Target, an anti-sigma factor antagonist from Roseburia: MEAAYRKEADCMIVPMPREVDHHVAGNMSREIDLLAESWHVHRIVFDFAGTDFMDSSGIGILIGRKKTMDMHAGKVTAVNLGERVYKIFEKSGLFQIISLEEEEK

Starting design, a 90-residue minibinder: MSKKEREELKKLQELLKEFRELAEKAMVGGDKKALEEAADLYLKVYREGVRFSSFLIKVFEQMVEIRDKYGLPNEPIDAFFELVIEKDDQ

Predicted complex (target, then binder):
Amino acid sequence: MEAAYRKEADCMIVPMPREVDHHVAGNMSREIDLLAESWHVHRIVFDFAGTDFMDSSGIGILIGRKKTMDMHAGKVTAVNLGERVYKIFEKSGLFQIISLEEEEK
Amino acid sequence: MSKKEREELKKLQELLKEFRELAEKAMVGGDKKALEEAADLYLKVYREGVRFSSFLIKVFEQMVEIRDKYGLPNEPIDAFFELVIEKDDQ
Repeated sequence: MEAAYRKEADCMIVPMPREVDHHVAGNMSREIDLLAESWHVHRIVFDFAGTDFMDSSGIGILIGRKKTMDMHAGKVTAVNLGERVYKIFEKSGLFQIISLEEEEK
Repeated sequence: MSKKEREELKKLQELLKEFRELAEKAMVGGDKKALEEAADLYLKVYREGVRFSSFLIKVFEQMVEIRDKYGLPNEPIDAFFELVIEKDDQ
């Protein structure tokens, strides 16, 4: 496993895989929940720099982590959305519950 | 909770009940008309703005509950969101 979750201050950075689908969703959800609790993070940042595709399983990861963080008054944000993932966020309504952090124009 | 907040919660609960009925017909019975109606209902609520943002989360949860209850694969959920995305592009 080359990708590693990172902790920066009170923030956990989650590098999303190239394809976010049912193959990864269950394991990722479990790992994120465990580390967020263990590391006592206040914010989860989903990093889509390397992501080319996301389906409903990926939407589920995001929604589930948003629910968990809401219970602890935490935040969930996303960065580095490529054009394809951005369209999925926009059209699926995810921007109503997950905000983008500052990004280059 | 204020009187206005109770009325809004009641309205949200009624919308979710309506969605659940359509989603079961679409996902379990393959009812294409119900699928269209579910997508239309979702988009109507979604377009009313951030006030109903919890609706998106609860809609997803309902479809997952239906999937698990009836042992369904993920494809019906993917098809719903593909339809929503397609309709919103129009």

The target site is mostly helical, with a hydrophobic surface (Ile59, Gly60, Ile63, Ile88, Ile97), a polar patch (Asp55, Ser56, Ser57) and the basic residues Lys67, Lys87 and Lys91. The binder engages it mainly through helices 3 and 4, while Tyr42 on helix 2 hydrogen-bonds to the backbone of target Ser92.

All structures and binding outcomes here are computer predictions, not measurements. Swaps refer to binder residues, and each mutant is compared with the reference, the best design so far.

## Mutant 1

Asp78→Gly in helix 4 reduces predicted binding. Asp78 hydrogen-bonds to the side chain and backbone of target Ser56, despite the nearby like charge of target Asp55. The mutant cannot be placed reliably, but losing those bonds is a likely cost.

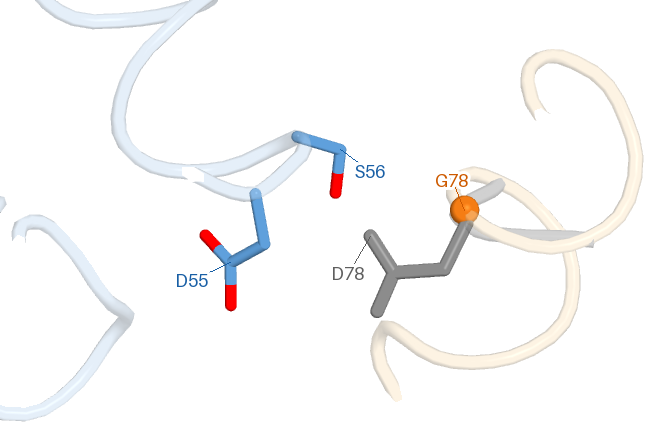
Asp78→Gly laid onto the reference pose, with the old side chain gray, the new residue orange and target Asp55 and Ser56 blue. Here and below, any dashes link polar atoms that lie close in one sampled model; a bond that most other predictions lack is treated as absent in the text.

## Mutant 2

With Asp78→Leu/Asp89→Glu, both in helix 4, the modelled interface deteriorates. Leucine cannot hydrogen-bond to target Ser56, and glutamate lengthens the side chain that pairs with target Lys91. The new contacts are uncertain, and the two effects cannot be separated.

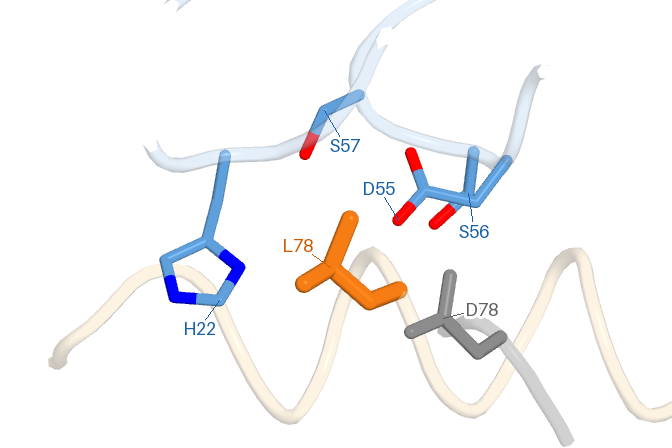
Asp78→Leu beside target His22, Asp55, Ser56 and Ser57.

## Mutant 3

Ile85→Lys in helix 4 lowers predicted binding. Ile85 rests against target Lys91, so the swap may replace nonpolar packing with repulsion between positive charges, although no dependable pose confirms this.

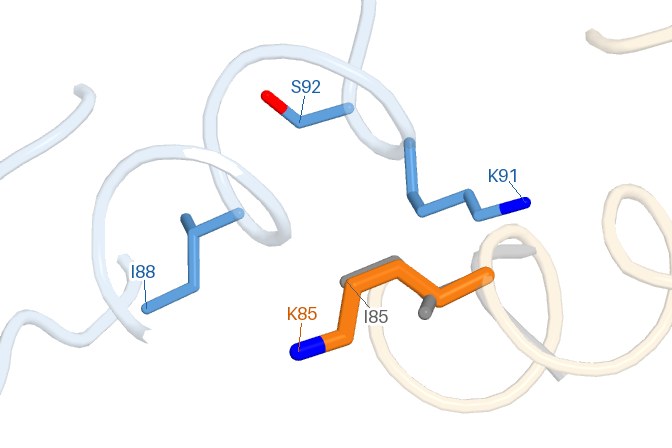
Ile85→Lys overlaid on the reference pose, near target Ile88, Lys91 and Ser92.

## Mutant 4

Phe60→Gln in helix 3 leaves predicted binding about the same, and the reference stands. Phe60 covers target Gly60 and Ile63. Glutamine's placement is unresolved, so the contacts do not explain why it is tolerated.

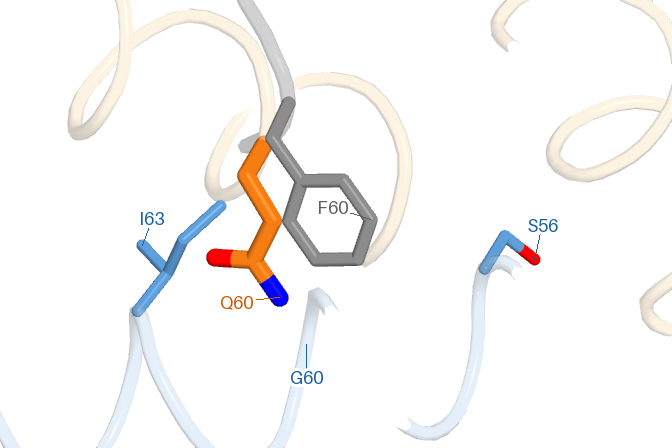
Phe60→Gln with target Ser56, Gly60 and Ile63.

## Mutant 5

With Phe60→Ile, predicted binding is reduced. No trustworthy pose emerges, but isoleucine branches close to the backbone, unlike phenylalanine or glutamine, and may fit less well over target Gly60 and Ile63. Hydrophobicity alone appears insufficient.

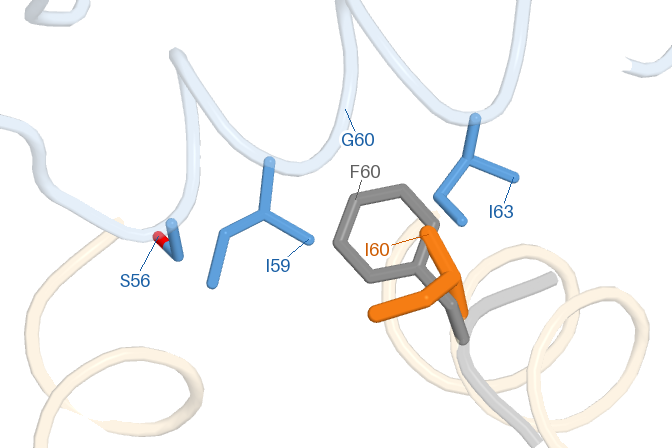
Phe60→Ile with target Ser56, Ile59, Gly60 and Ile63.

## Mutant 6

Glu61→Asp/Asp89→Glu greatly improves the modelled interface, and this mutant becomes the reference. In helix 3, the shorter Asp61 keeps the salt bridge to target Lys67. The longer Glu89 changes partner from target Lys91 to Lys87, which it both packs against and pairs with. Binder Phe60 also gains contact with target Ser56, and binder Ile85 with target Ile88. The new lengths may seat both helices better, though this comparison credits neither swap alone.

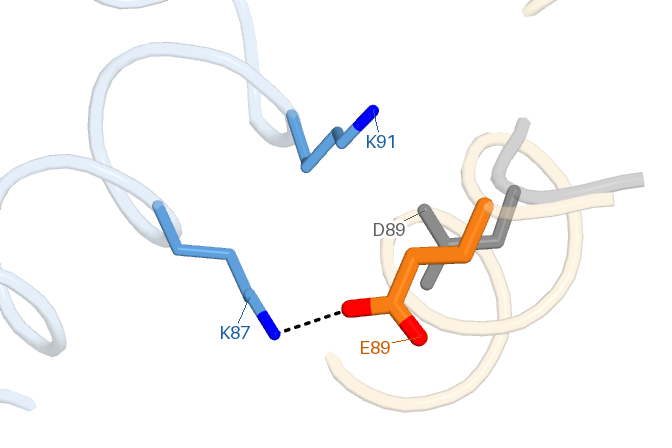
Asp89→Glu with target Lys87 and Lys91.

## Mutant 7

With Ile77→Thr/Phe81→Met in helix 4, the modelled interface deteriorates sharply. In the reference, Ile77 lies against target Ser56 and Phe81 against target Ile59. A small polar residue and a flexible one may pack less well, but the pose is uncertain and either could be responsible.

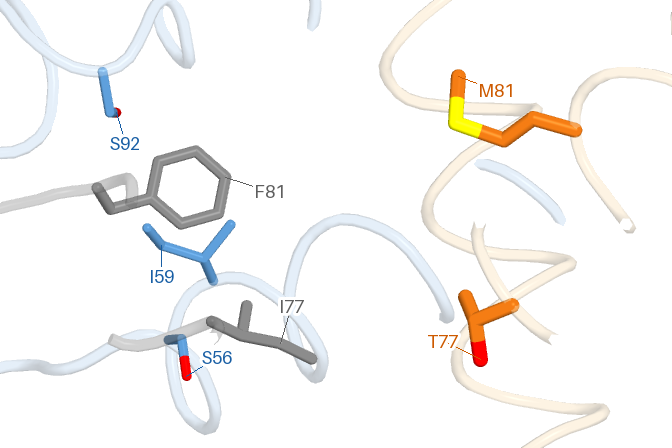
Ile77→Thr/Phe81→Met overlaid on the reference pose, near target Ser56, Ile59 and Ser92.

## Mutant 8

The reversal Asp61→Glu reduces predicted binding. The salt bridge to target Lys67 survives, but binder Phe60 loses contact with target Ser56. This isolates a benefit of aspartate, whose shorter reach perhaps holds helix 3 in a better position.

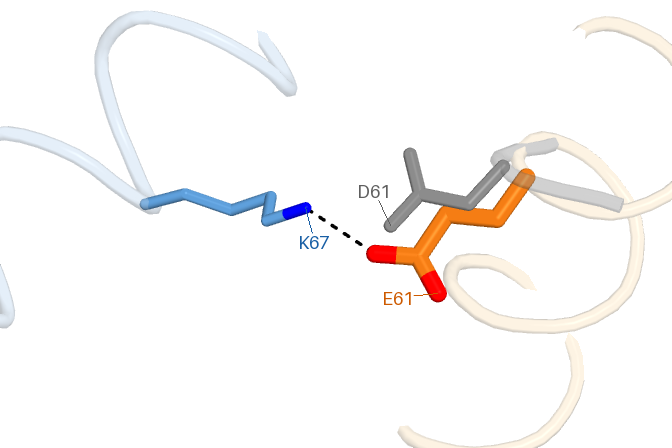
Asp61→Glu with target Lys67.

## Mutant 9

Phe81→Tyr strongly reduces predicted binding. Tyrosine keeps the contact with target Ile59, adds packing against target Asp55 and Ser56, and hydrogen-bonds to the backbone of target Met54. Binder Asn74 also gains a hydrogen bond to target Ser56. However, binder Phe60 parts from target Ser56 and Gly60, and binder Ile77 from target Ser56. In this pose, accommodating the hydroxyl seems to cost more packing than the new bonds repay.

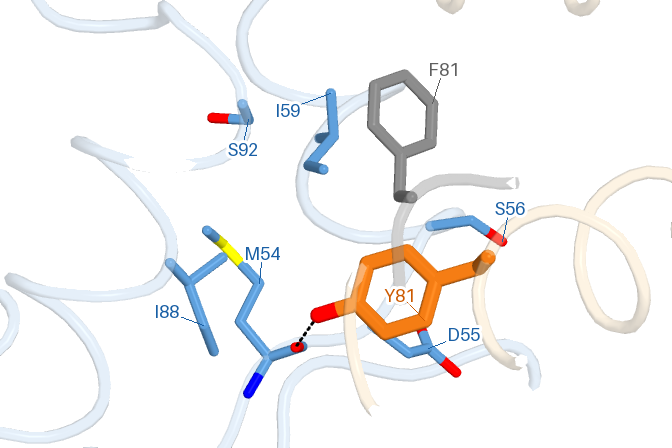
Phe81→Tyr among target Met54, Asp55, Ser56 and Ile59.

## Mutant 10

With Phe81→Asn, predicted binding is greatly reduced. The small polar amide probably cannot replace an aromatic ring against target Ile59, though its position is not reliably modelled.

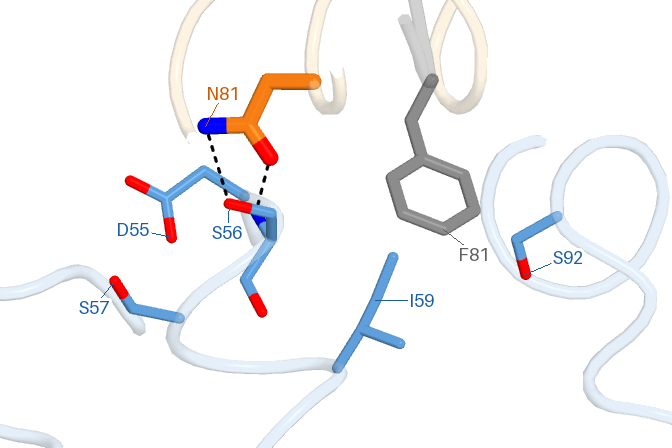
Phe81→Asn near target Asp55, Ser56, Ile59 and Ser92.

## Mutant 11

Asp61→Tyr makes the modelled interface deteriorate severely. A neutral ring cannot form the salt bridge to target Lys67, and its bulk may also interfere. No clear binding geometry is available to distinguish these causes.

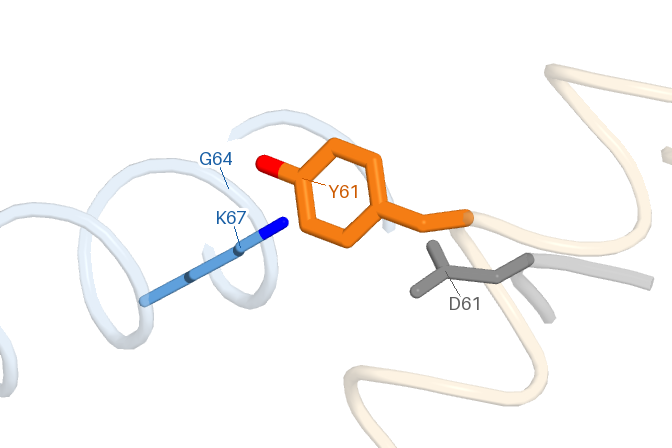
Asp61→Tyr with target Gly64 and Lys67.

## Mutant 12

Asn74→Tyr in helix 4 brings a large reduction in predicted binding. Asn74 only grazes target His22, Ser56 and Ser57 in the reference, so lost contacts explain little. The mutant's pose is doubtful, and there may simply be no room for a ring.

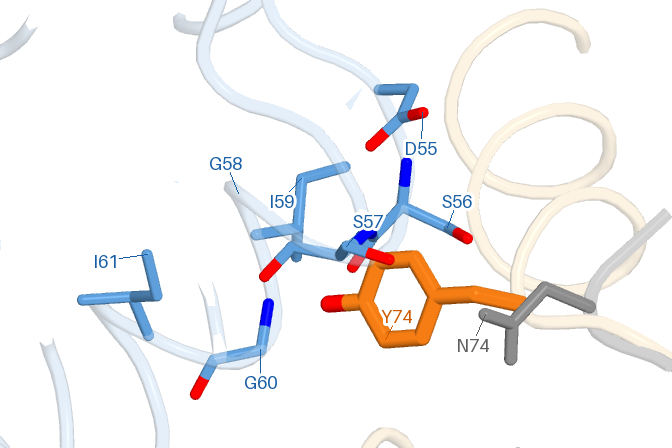
Asn74→Tyr overlaid on the reference pose, beside the target stretch from Asp55 to Ile61.

## Mutant 13

With Ile77→Gly, the modelled interface deteriorates greatly. Glycine removes the side chain that meets target Ser56 and tends to destabilize helices. Either effect could matter, and the complex is too uncertain to show which.

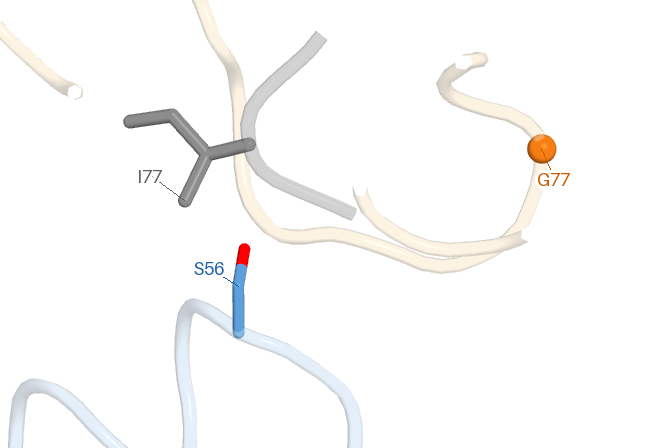
Ile77→Gly overlaid on the reference pose, next to target Ser56.

## Mutant 14

Predicted binding is reduced by Ile85→Phe/Glu89→Asp. Phe85 contacts target Lys91 and Ser92, whereas isoleucine contacts target Ile88 and Lys91. Asp89 leaves target Lys87 for Lys91, and binder Asp88 loses its own salt bridge to that lysine. The cost may lie in giving up target Ile88, Lys87 or both.

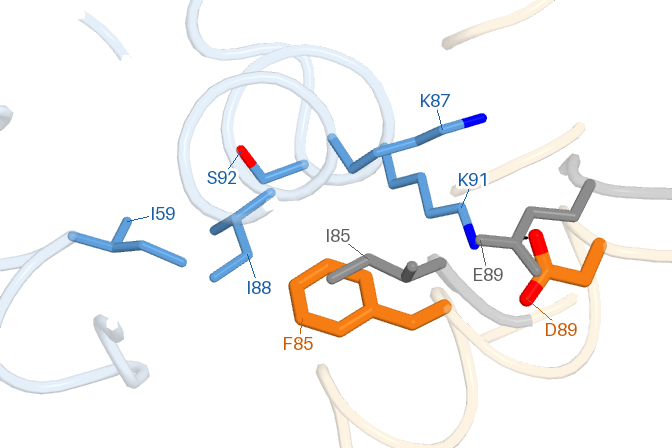
Ile85→Phe/Glu89→Asp with target Ile59, Lys87, Ile88, Lys91 and Ser92.

## Mutant 15

Asp88→Ala in helix 4 greatly improves predicted binding and is carried into the reference. Alanine still touches target Lys91 but gives up the salt bridge, and binder Phe60 loses contact with target Ser56, so the contacts do not account for the gain. Alanine may help by favoring the helix or by easing repulsion within the binder's acidic C-terminus.

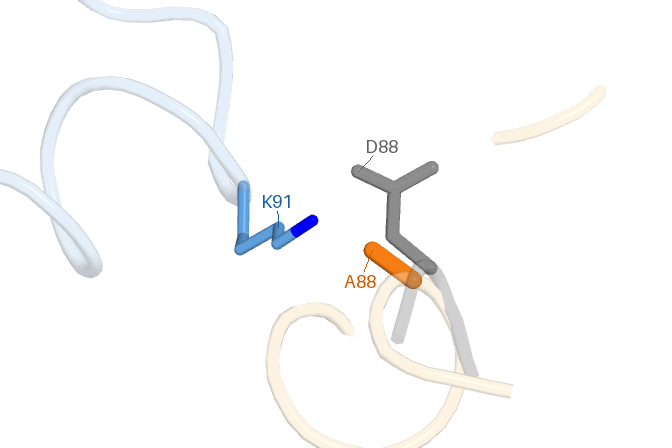
Asp88→Ala with target Lys91.

## Mutant 16

With Phe81→Tyr, now alongside Ala88, the modelled interface improves, giving a new reference. Tyrosine keeps the contact with target Ile59 and adds one with target Ser56. Unlike in mutant 9, it makes no hydrogen bond to target Met54, and neighboring packing is preserved. The two mutants differ only at binder position 88, which suggests that this residue influences how helix 4 accommodates the tyrosine.

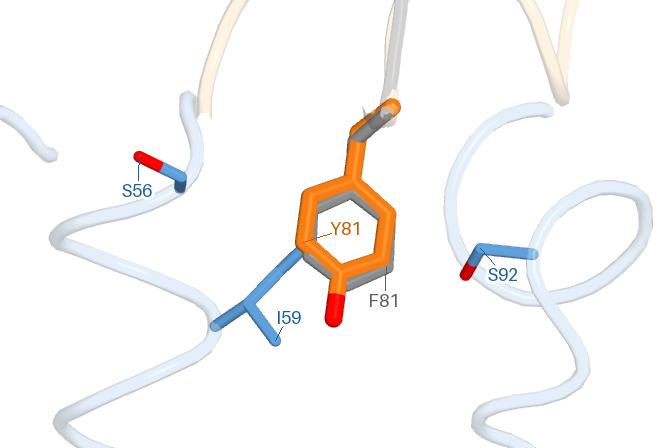
Phe81→Tyr with target Ser56, Ile59 and Ser92.

## Mutant 17

Phe60→Val/Glu89→Asp sharply reduces predicted binding. Valine reaches only target Ile63, whereas the ring also covers target Ile59 and Gly60. Asp89 again trades target Lys87 for Lys91. Along helix 3, Ser53 loses its hydrogen bond to the backbone of target Gln96, Leu56 shifts from target Gly93 to Ile97, and Ile57 loses target Ile97. This pair of swaps leaves the share of each unclear.

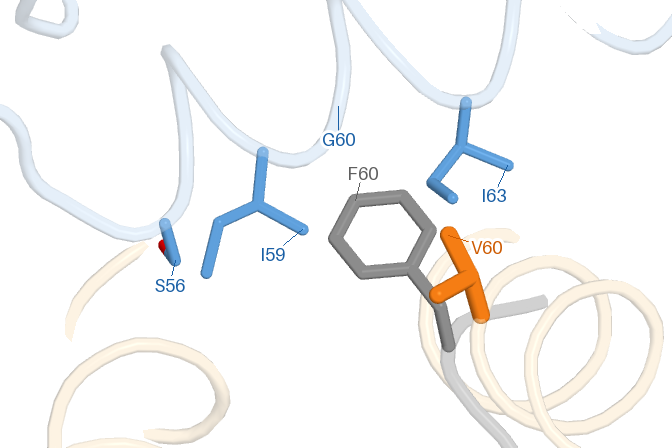
Phe60→Val in the double mutant, with target Ser56, Ile59, Gly60 and Ile63.

## Mutant 18

With Phe60→Val alone, the modelled interface deteriorates greatly. Contacts with target Ile59 and Gly60 again disappear, and binder Leu56 moves from target Gly93 to Ile97. Valine is therefore sufficient for a large loss, probably because it is short and, like isoleucine, branched near the backbone.

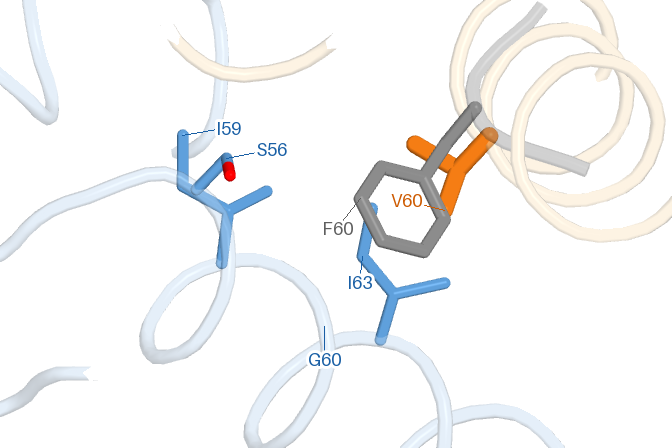
Phe60→Val with target Ser56, Ile59, Gly60 and Ile63.

## The best design and the target's preferences

Mutant 16 is the best design overall. It carries Glu61→Asp/Phe81→Tyr/Asp88→Ala/Asp89→Glu, its interface is modelled with confidence, and its predicted binding is greatly improved over the start.

Final sequence: MSKKEREELKKLQELLKEFRELAEKAMVGGDKKALEEAADLYLKVYREGVRFSSFLIKVFDQMVEIRDKYGLPNEPIDAFYELVIEKAEQ

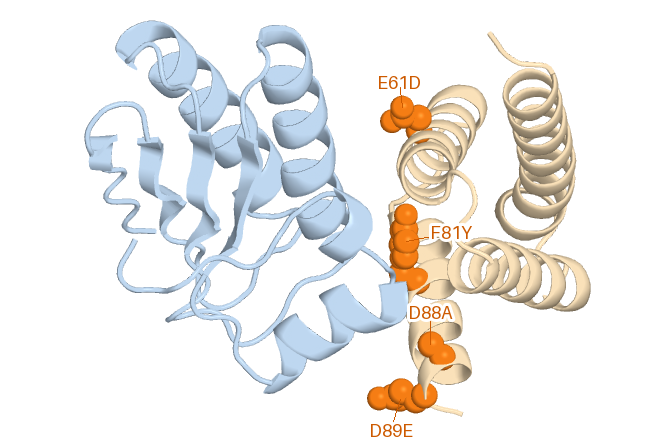
The final complex, with the target pale blue, the binder pale orange and the side chains that differ from the start as orange spheres.

On binder helix 3, the predictions favor a side chain at position 60 that spans target Ile59, Gly60 and Ile63, as phenylalanine does. Glutamine is tolerated in the starting design, though with an uncertain pose. Position 61 calls for an acid facing target Lys67, preferably aspartate. In the best model, binder Phe52, Leu56 and Ile57 extend the nonpolar packing, while binder Tyr42, Tyr46 and Ser53 hydrogen-bond to the target backbone; none of these is tested by a swap.

On helix 4, the favored arrangement places Ile77 and the hydrogen-bonding Asp78 against target Ser56, an aromatic ring at position 81 against target Ile59, and Ile85 against target Ile88 and Lys91. Alanine is preferred to aspartate at binder position 88, and tyrosine surpasses phenylalanine at 81 only alongside that alanine. Glu89 reaches target Lys87, although its contribution is never isolated.

The predictions disfavor valine or isoleucine at binder position 60, tyrosine at 61 or 74, glycine at 77 or 78, asparagine at 81 and lysine at 85. They also caution against judging a design by its polar contacts alone, since added hydrogen bonds can accompany a large loss in predicted binding and a removed salt bridge a large gain.